Researcher: Which surface of methylaspartate mutase does this 63-residue minibinder cover?

The target sequence is: MKRLVLLSSVSSDAHTWNLVYLQLLIEELGHDVVNLGACVPDGLLVESALRHGPDLVVLSTVNGHGYGDGKRVITALRAQQALRNTPVVIGGKLGVAGPLEPERVDELRAAGFDAVFGTDAGAEELRRFIGDLVPTSAGGELVT

The starting binder is: SRGLSEKEVRRIVRRFNKNFKLYAERKIESHKDNSSKTEEELIQELRDNYEYELRLFLDYIFN

Predicted structure:
Amino acid sequence: MKRLVLLSSVSSDAHTWNLVYLQLLIEELGHDVVNLGACVPDGLLVESALRHGPDLVVLSTVNGHGYGDGKRVITALRAQQALRNTPVVIGGKLGVAGPLEPERVDELRAAGFDAVFGTDAGAEELRRFIGDLVPTSAGGELVT
Amino acid sequence: SRGLSEKEVRRIVRRFNKNFKLYAERKIESHKDNSSKTEEELIQELRDNYEYELRLFLDYIFN
Repeated sequence: MKRLVLLSSVSSDAHTWNLVYLQLLIEELGHDVVNLGACVPDGLLVESALRHGPDLVVLSTVNGHGYGDGKRVITALRAQQALRNTPVVIGGKLGVAGPLEPERVDELRAAGFDAVFGTDAGAEELRRFIGDLVPTSAGGELVT
Repeated sequence: SRGLSEKEVRRIVRRFNKNFKLYAERKIESHKDNSSKTEEELIQELRDNYEYELRLFLDYIFN
């Protein structure tokens, strides 16, 4: 099933290469992507999510500040009633020295992220997460 | 690596350029409100960043 994915950086991150890589991966999976680019202010992200009504918001940041920036951004997104149930994930190089400590991952999830991908396997994790967005429980219809 | 069709290469480059253009436009707009740099310094920064980001992107995609 074709999904609409909003792909964005955070305001502190000027990197482009990660965003384009993820866009190509998501498009290869058969989905549409709105890619906001680098250095996205919180307000622009929120406005864009409200305007596009995406099935998934993917944040990517590789500057090592993903814990603090992630908490700020997810708080802004979840403050919007229309975005309370929108799946939101974050991935990339989230910590300066490598993956975030499990406690910080738990804090990001508690703040409202549906998944946190902070390792080298992040692309495979994202692909799996997107695949799980397809409703499979609707197969209760007795079509035999 | 080298096996990509001309169509695929064009699509990849188009995606990269479009995404970098969004970033560049955002930087230019921010500069209007925060003039700590000259226009010439901003243009040079954008040119340098484009070359750097393009190199990283190509290395990542084709390696």

Modeller: Its two helices cover a target helix bearing hydrophobic W17, V20, Y21 and L24, with acidic E27 at the edge. They also reach target loops A14 to T16 and L36 to P41. All structures and affinity changes here are computed predictions; none is a laboratory measurement.

Researcher: Each round mutates the baseline, the best binder so far. What does I12V/Y23F/R26G do?

Modeller: In the binder's first helix, I12 touches target L24, Y23 meets target A14, A38 and C39, and R26 hydrogen-bonds to the target backbone at L36 and A38. The combination is expected to reduce affinity sharply, and no reliable pose emerges. Glycine cannot make arginine's side-chain bonds, which may contribute.

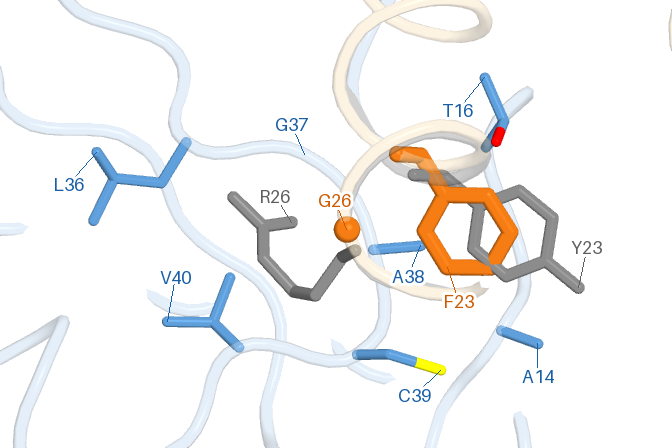
R26G and Y23F overlaid on the earlier pose near target A14, L36 and A38, with old side chains gray, new ones orange and target residues blue. Throughout, dashed lines are the polar contacts of just the one model drawn; the description keeps to bonds found in a majority of the models.

Researcher: And R26L/L56Y/F57L?

Modeller: R26 holds that target loop, while second-helix L56 and F57 rest against target W17, with F57 also reaching V20 and L24. Affinity is expected to be greatly reduced. The placement is uncertain, perhaps because both helices' contacts are disturbed.

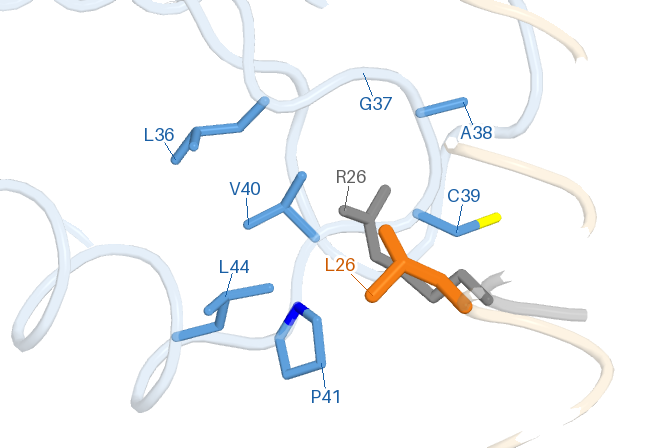
R26L beside target L36, A38 and V40.

Researcher: What about E53Q alone?

Modeller: E53, in the second helix, touches target H15 and hydrogen-bonds to the backbone of target T16 and W17. The mutation is expected to reduce affinity. There is no dependable pose, but a carboxylate probably suits the backbone NH groups at the start of a helix better than a neutral amide does.

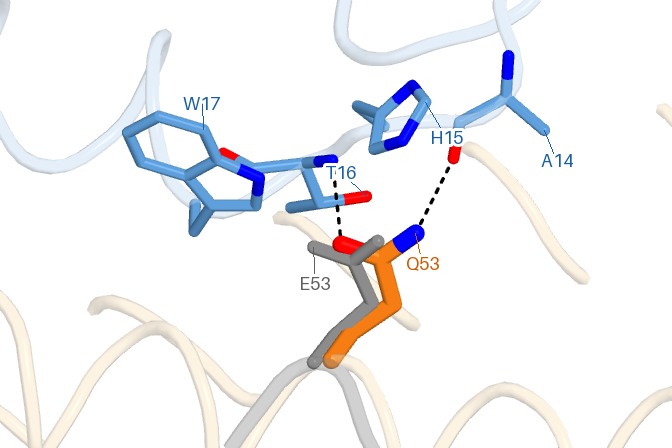
E53Q beside target H15, T16 and W17.

Researcher: How does Y23E/E53V/F57M fare?

Modeller: Y23 lies against the target's loops, E53 bonds to its backbone, and F57 covers its helix. A large reduction in affinity is expected, with the binding mode unresolved. Likely costs include valine's inability to replace glutamate's hydrogen bonds and a partly buried charge at binder position 23.

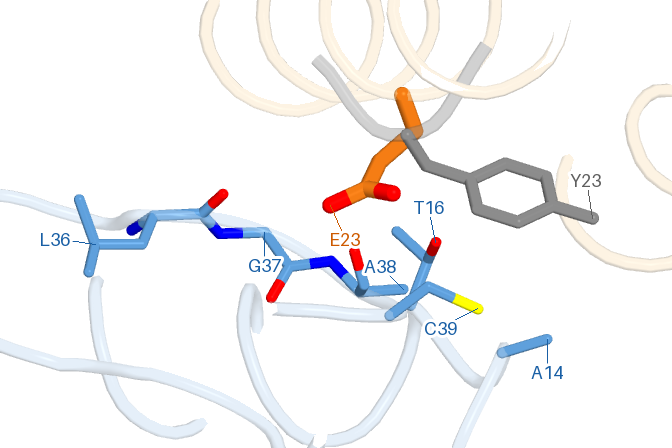
Y23E overlaid on the earlier pose near target A14, A38 and C39.

Researcher: And L22R/E53I/Y60M?

Modeller: Besides E53, this replaces L22, against target L36, and Y60, against target W17 and Y21. It is expected to reduce affinity severely. No pose is trustworthy, though losing backbone bonds and aromatic packing together is a plausible cause.

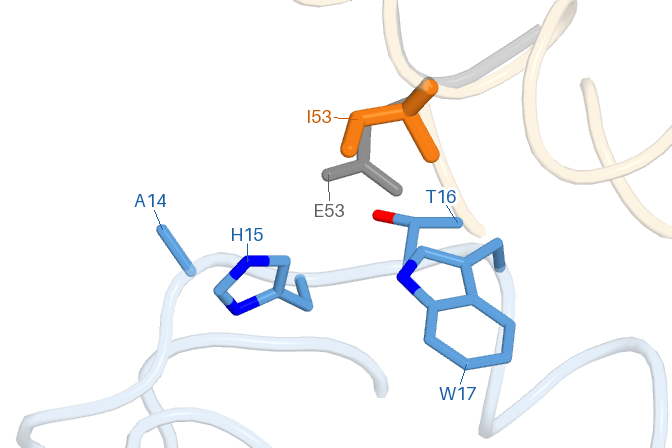
E53I overlaid on the earlier pose near target H15, T16 and W17.

Researcher: What happens with I12V/R15N/E53D?

Modeller: I12 and R15 touch target L24, R15 forms a salt bridge with target E27, and E53 bonds to target T16 and W17. Reduced affinity is expected, with no clear pose. Aspartate keeps the charge but may be too short, although the other mutations could be responsible.

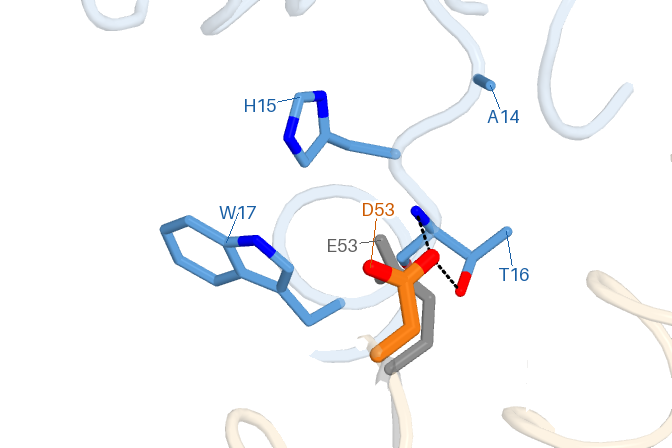
E53D beside target H15, T16 and W17.

Researcher: And R15L by itself?

Modeller: Along with its salt bridge, R15 lies across target Q23 and L24. Leucine is expected to enhance affinity, and this becomes the baseline. L15 gives up the salt bridge, keeps the other contacts and adds target V20. Hydrophobic coverage seems worth more here than the charge pair, especially as binder R11 still pairs with target E27.

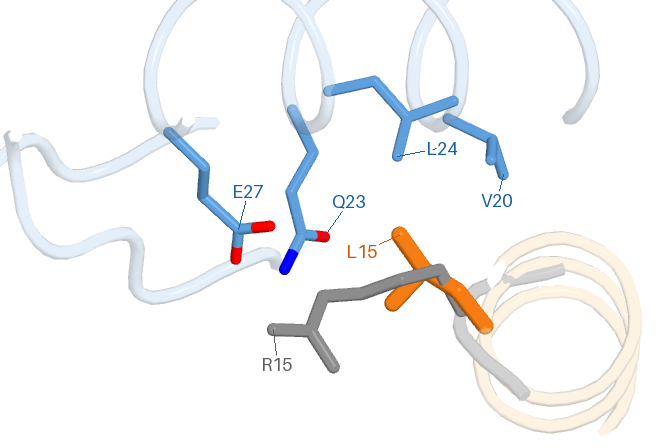
R15L beside target V20, Q23, L24 and E27.

Researcher: From there, what does L15I/L22N/F57V do?

Modeller: L15 and F57 both cover target V20 and L24, while L22 only grazes target N35 to G37. The set is expected to reduce affinity. I15 keeps leucine's partners, but V57 loses target L24. Binder R26 gains target L44, while binder N19 loses target V20 and its hydrogen bond to N35. Those losses, or the poorer helix-forming tendency of the new residues, may explain it.

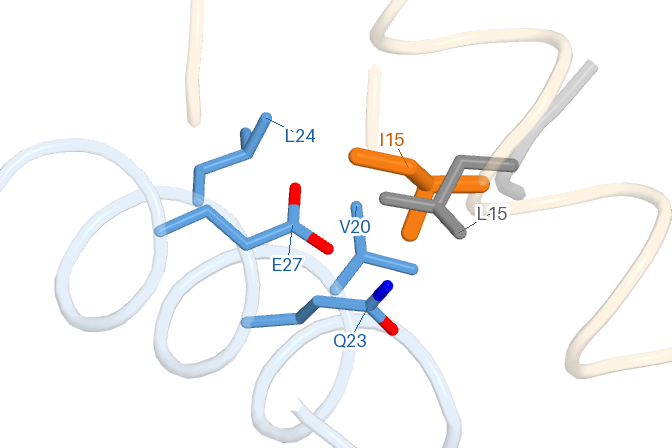
L15I beside target V20, Q23 and L24.

Researcher: What about F20W/L56A/F57E?

Modeller: F20 skims target T16, and L56 and F57 cover target W17. Affinity is expected to be reduced substantially. The pose is uncertain, but trimming one side chain and charging another probably suits this greasy patch poorly.

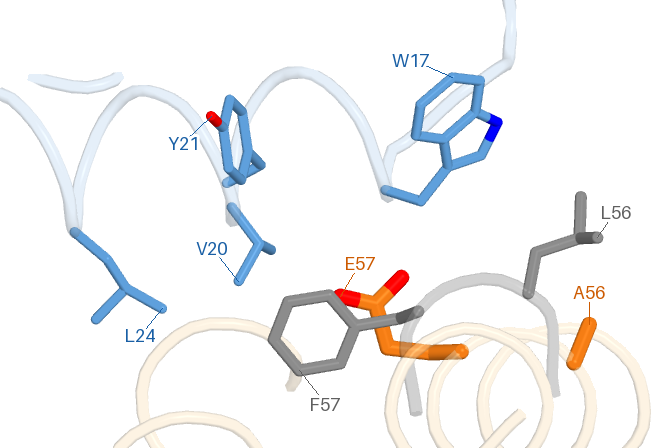
F57E and L56A beside target W17, V20 and L24.

Researcher: And F16W/R26L/I61A?

Modeller: F16 meets target T16, R26 bonds to the target loop, and I61 brushes target Y21 and L24. These mutations are expected to reduce affinity greatly. Without a credible pose, crowding by tryptophan and loss of arginine's bonds are only possibilities.

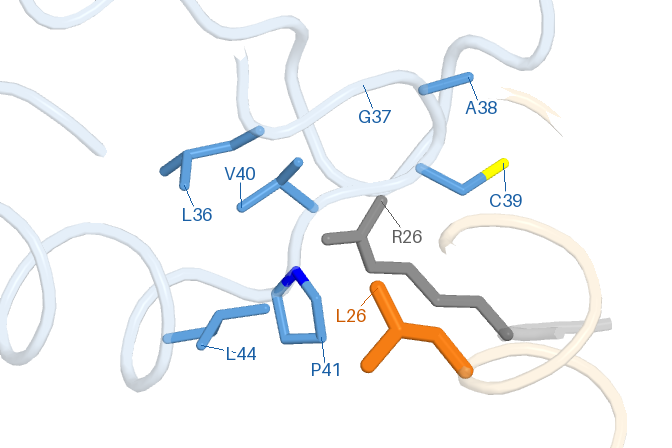
R26L near target L36, G37 and A38.

Researcher: What does F20Q do alone?

Modeller: First-helix F20 has only marginal contact with target T16. Glutamine is expected to reduce affinity. Q20 gains a hydrogen bond to target T16, but binder E53 loses its packing there. The new bond may not repay the cost of shedding water, or the ring may help support the binder's fold.

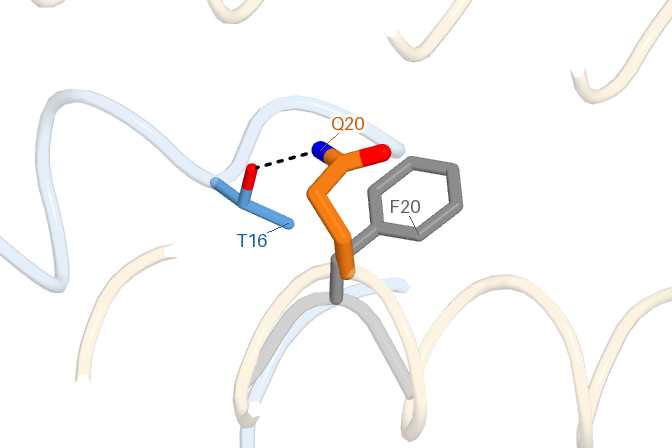
F20Q beside target T16.

Researcher: How about R11H/F20V/R26M?

Modeller: R11 pairs with target E27, F20 sits near target T16, and R26 bonds to target L36 and A38. Much reduced affinity is expected, and the binder has no settled placement. Removing both arginines may loosen both ends of the interface.

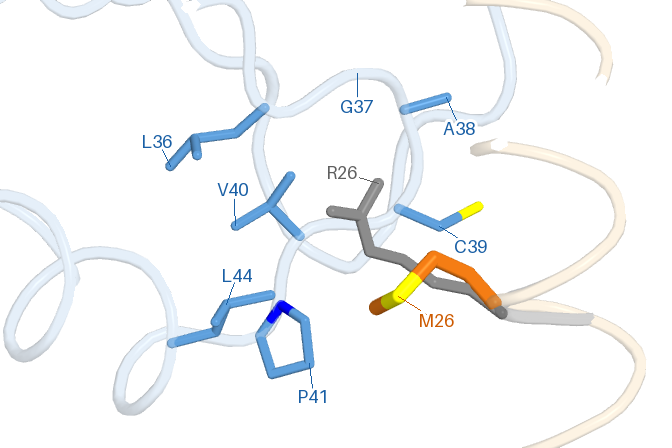
R26M beside target L36, A38 and C39.

Researcher: And L15S/F20H/R26V?

Modeller: This again replaces F20 and R26, along with L15, which covers target V20, Q23 and L24. It is expected to reduce affinity steeply. The new contacts cannot be assigned, but serine offers little hydrophobic surface and valine's side chain cannot hydrogen-bond, so either could matter.

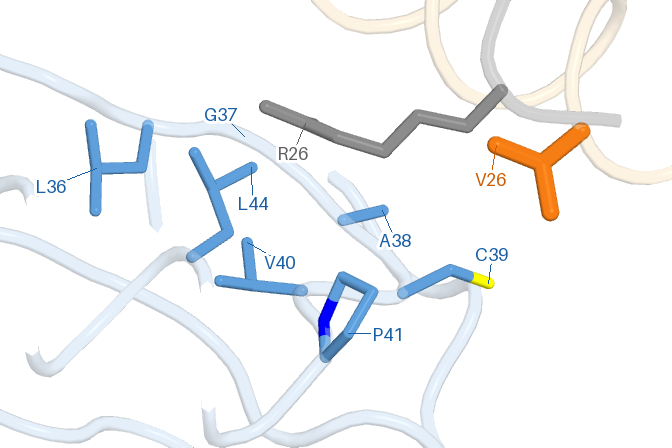
R26V beside target L36, A38 and V40.

Researcher: What about F57M on its own?

Modeller: F57 touches target W17, V20 and L24. Affinity is expected to stay about the same, so the baseline keeps phenylalanine. M57 retains target W17 and V20, suggesting that a flexible hydrophobic chain suffices. The earlier Y23E/E53V/F57M result therefore probably owes more to its other mutations.

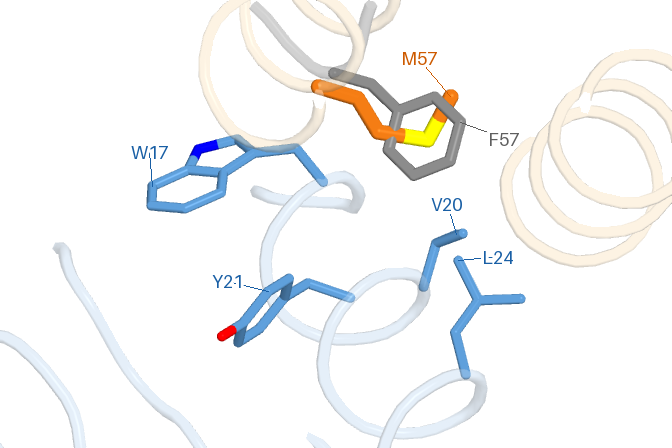
F57M beside target W17, V20 and L24.

Researcher: What comes of D33K/L46I/F57Y?

Modeller: D33 in the first helix and L46 in the second make no persistent target contact, while F57 sits on the hydrophobic patch. Together the mutations are expected to enhance affinity greatly, and all enter the baseline. Y57 trades target L24 for Y21, while K33 and I46 stay off the interface. Binder F16 shifts from target T16 to W17, and E53 gains a hydrogen bond to target H15, though binder I12 and N19 lose some packing. Tyrosine may fit this aromatic patch better, but its contribution is not isolated.

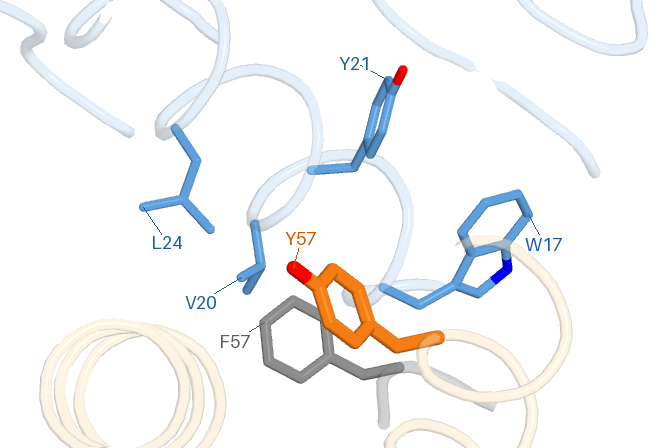
F57Y beside target W17, V20 and Y21.

Researcher: And N19H/R26F/Y57I?

Modeller: N19 hydrogen-bonds to target N35, R26 to the adjoining loop, and Y57 covers target W17, V20 and Y21. A major reduction in affinity is expected. No convincing pose results; the incoming rings may be unable to reproduce those hydrogen bonds.

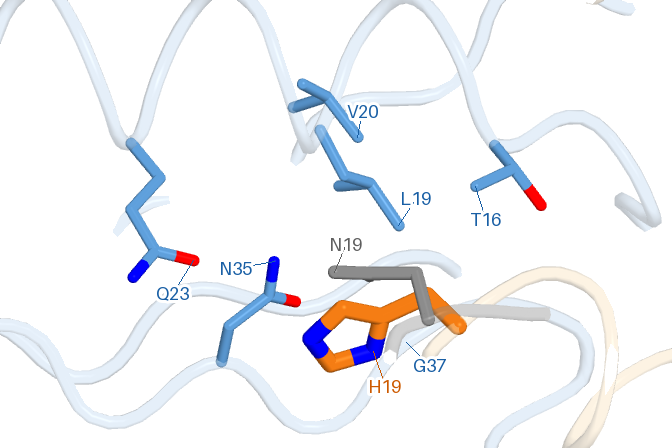
N19H beside target T16, N35 and G37.

Researcher: How does I12F/L15I/N49M compare?

Modeller: I12 now only grazes target V20 and L24, L15 lies against both, and second-helix N49 skims target A14. The combination is expected to reduce affinity. F12 and M49 firm up those light contacts, I15 keeps leucine's partners, and R11 reaches target L24. However, binder F16, N19 and E53 lose their interactions of packing with target W17, packing with T16 and hydrogen bonding to H15, respectively. Added bulk may disturb the central fit.

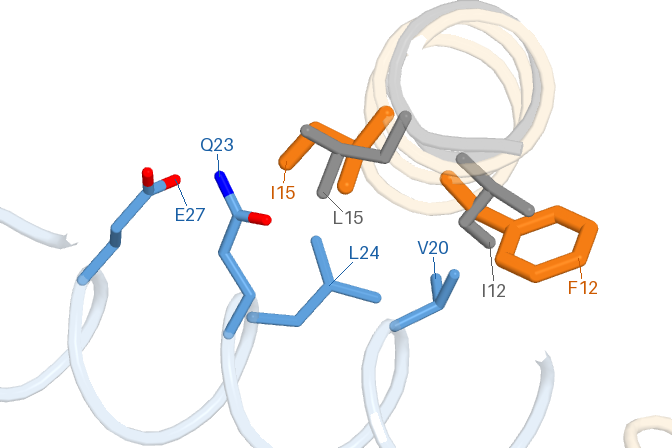
L15I and I12F beside target V20, Q23 and L24.

Researcher: And F16Q/Y23T/Y57M?

Modeller: F16 touches target W17 and V20, Y23 now meets only target A14, and Y57 spans target W17, V20 and Y21. Enhanced affinity is expected, so these mutations are kept. Q16 retains the ring's partners and hydrogen-bonds to target T16. T23 adds target A38 and C39, bonding to the A38 backbone, while M57 keeps only target W17. Binder I12 gains target W17 and L24, although L15 loses target L24, I61 loses target Y21, and E53 loses its bond to target H15. The new hydrogen bonds may outweigh these losses, but no single mutation can be credited.

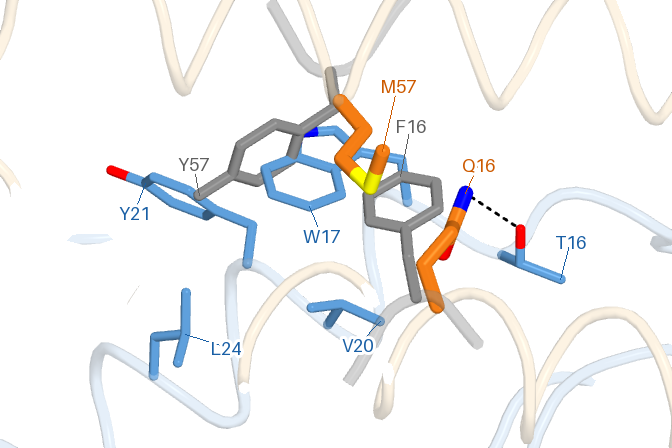
F16Q and Y57M beside target T16, W17, V20 and Y21.

Researcher: Which design is best overall?

Modeller: That one, carrying R15L/F16Q/Y23T/D33K/L46I/F57M, is expected to have greatly enhanced affinity over the start, and its interface is confidently predicted.

Its sequence is: SRGLSEKEVRRIVRLQNKNFKLTAERKIESHKKNSSKTEEELIQEIRDNYEYELRLMLDYIFN

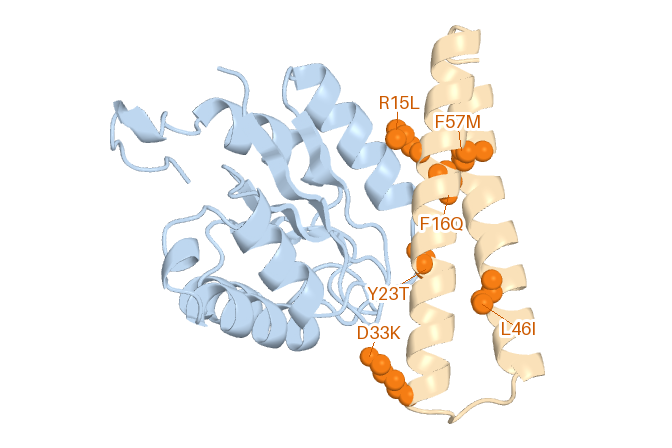
The final complex, with the target pale blue, the binder pale orange and side chains that differ from the start as orange spheres.

Researcher: What does this target want from a binder?

Modeller: The predictions favor hydrogen bonds along the target's loops and hydrophobic cover on its helix. On the polar side, they favor binder E53 against the backbone of target T16 and W17, and binder R26 against that of L36 and A38. Even glutamine at 53 is expected to reduce affinity, and every variant lacking R26 fares far worse, though always with other mutations present. Binder Q16, N19 and T23 add neutral polar groups facing target T16, N35 and A38.

On the hydrophobic side, they favor binder I12, L56 and Y60 around target W17, leucine at binder position 15, and methionine, phenylalanine or tyrosine at 57, with binder R11 pairing with target E27 at the edge. They disfavor replacing binder F20, despite its slight contact, and combinations that strip away the backbone bonds or put small or charged side chains against the target's hydrophobic patch.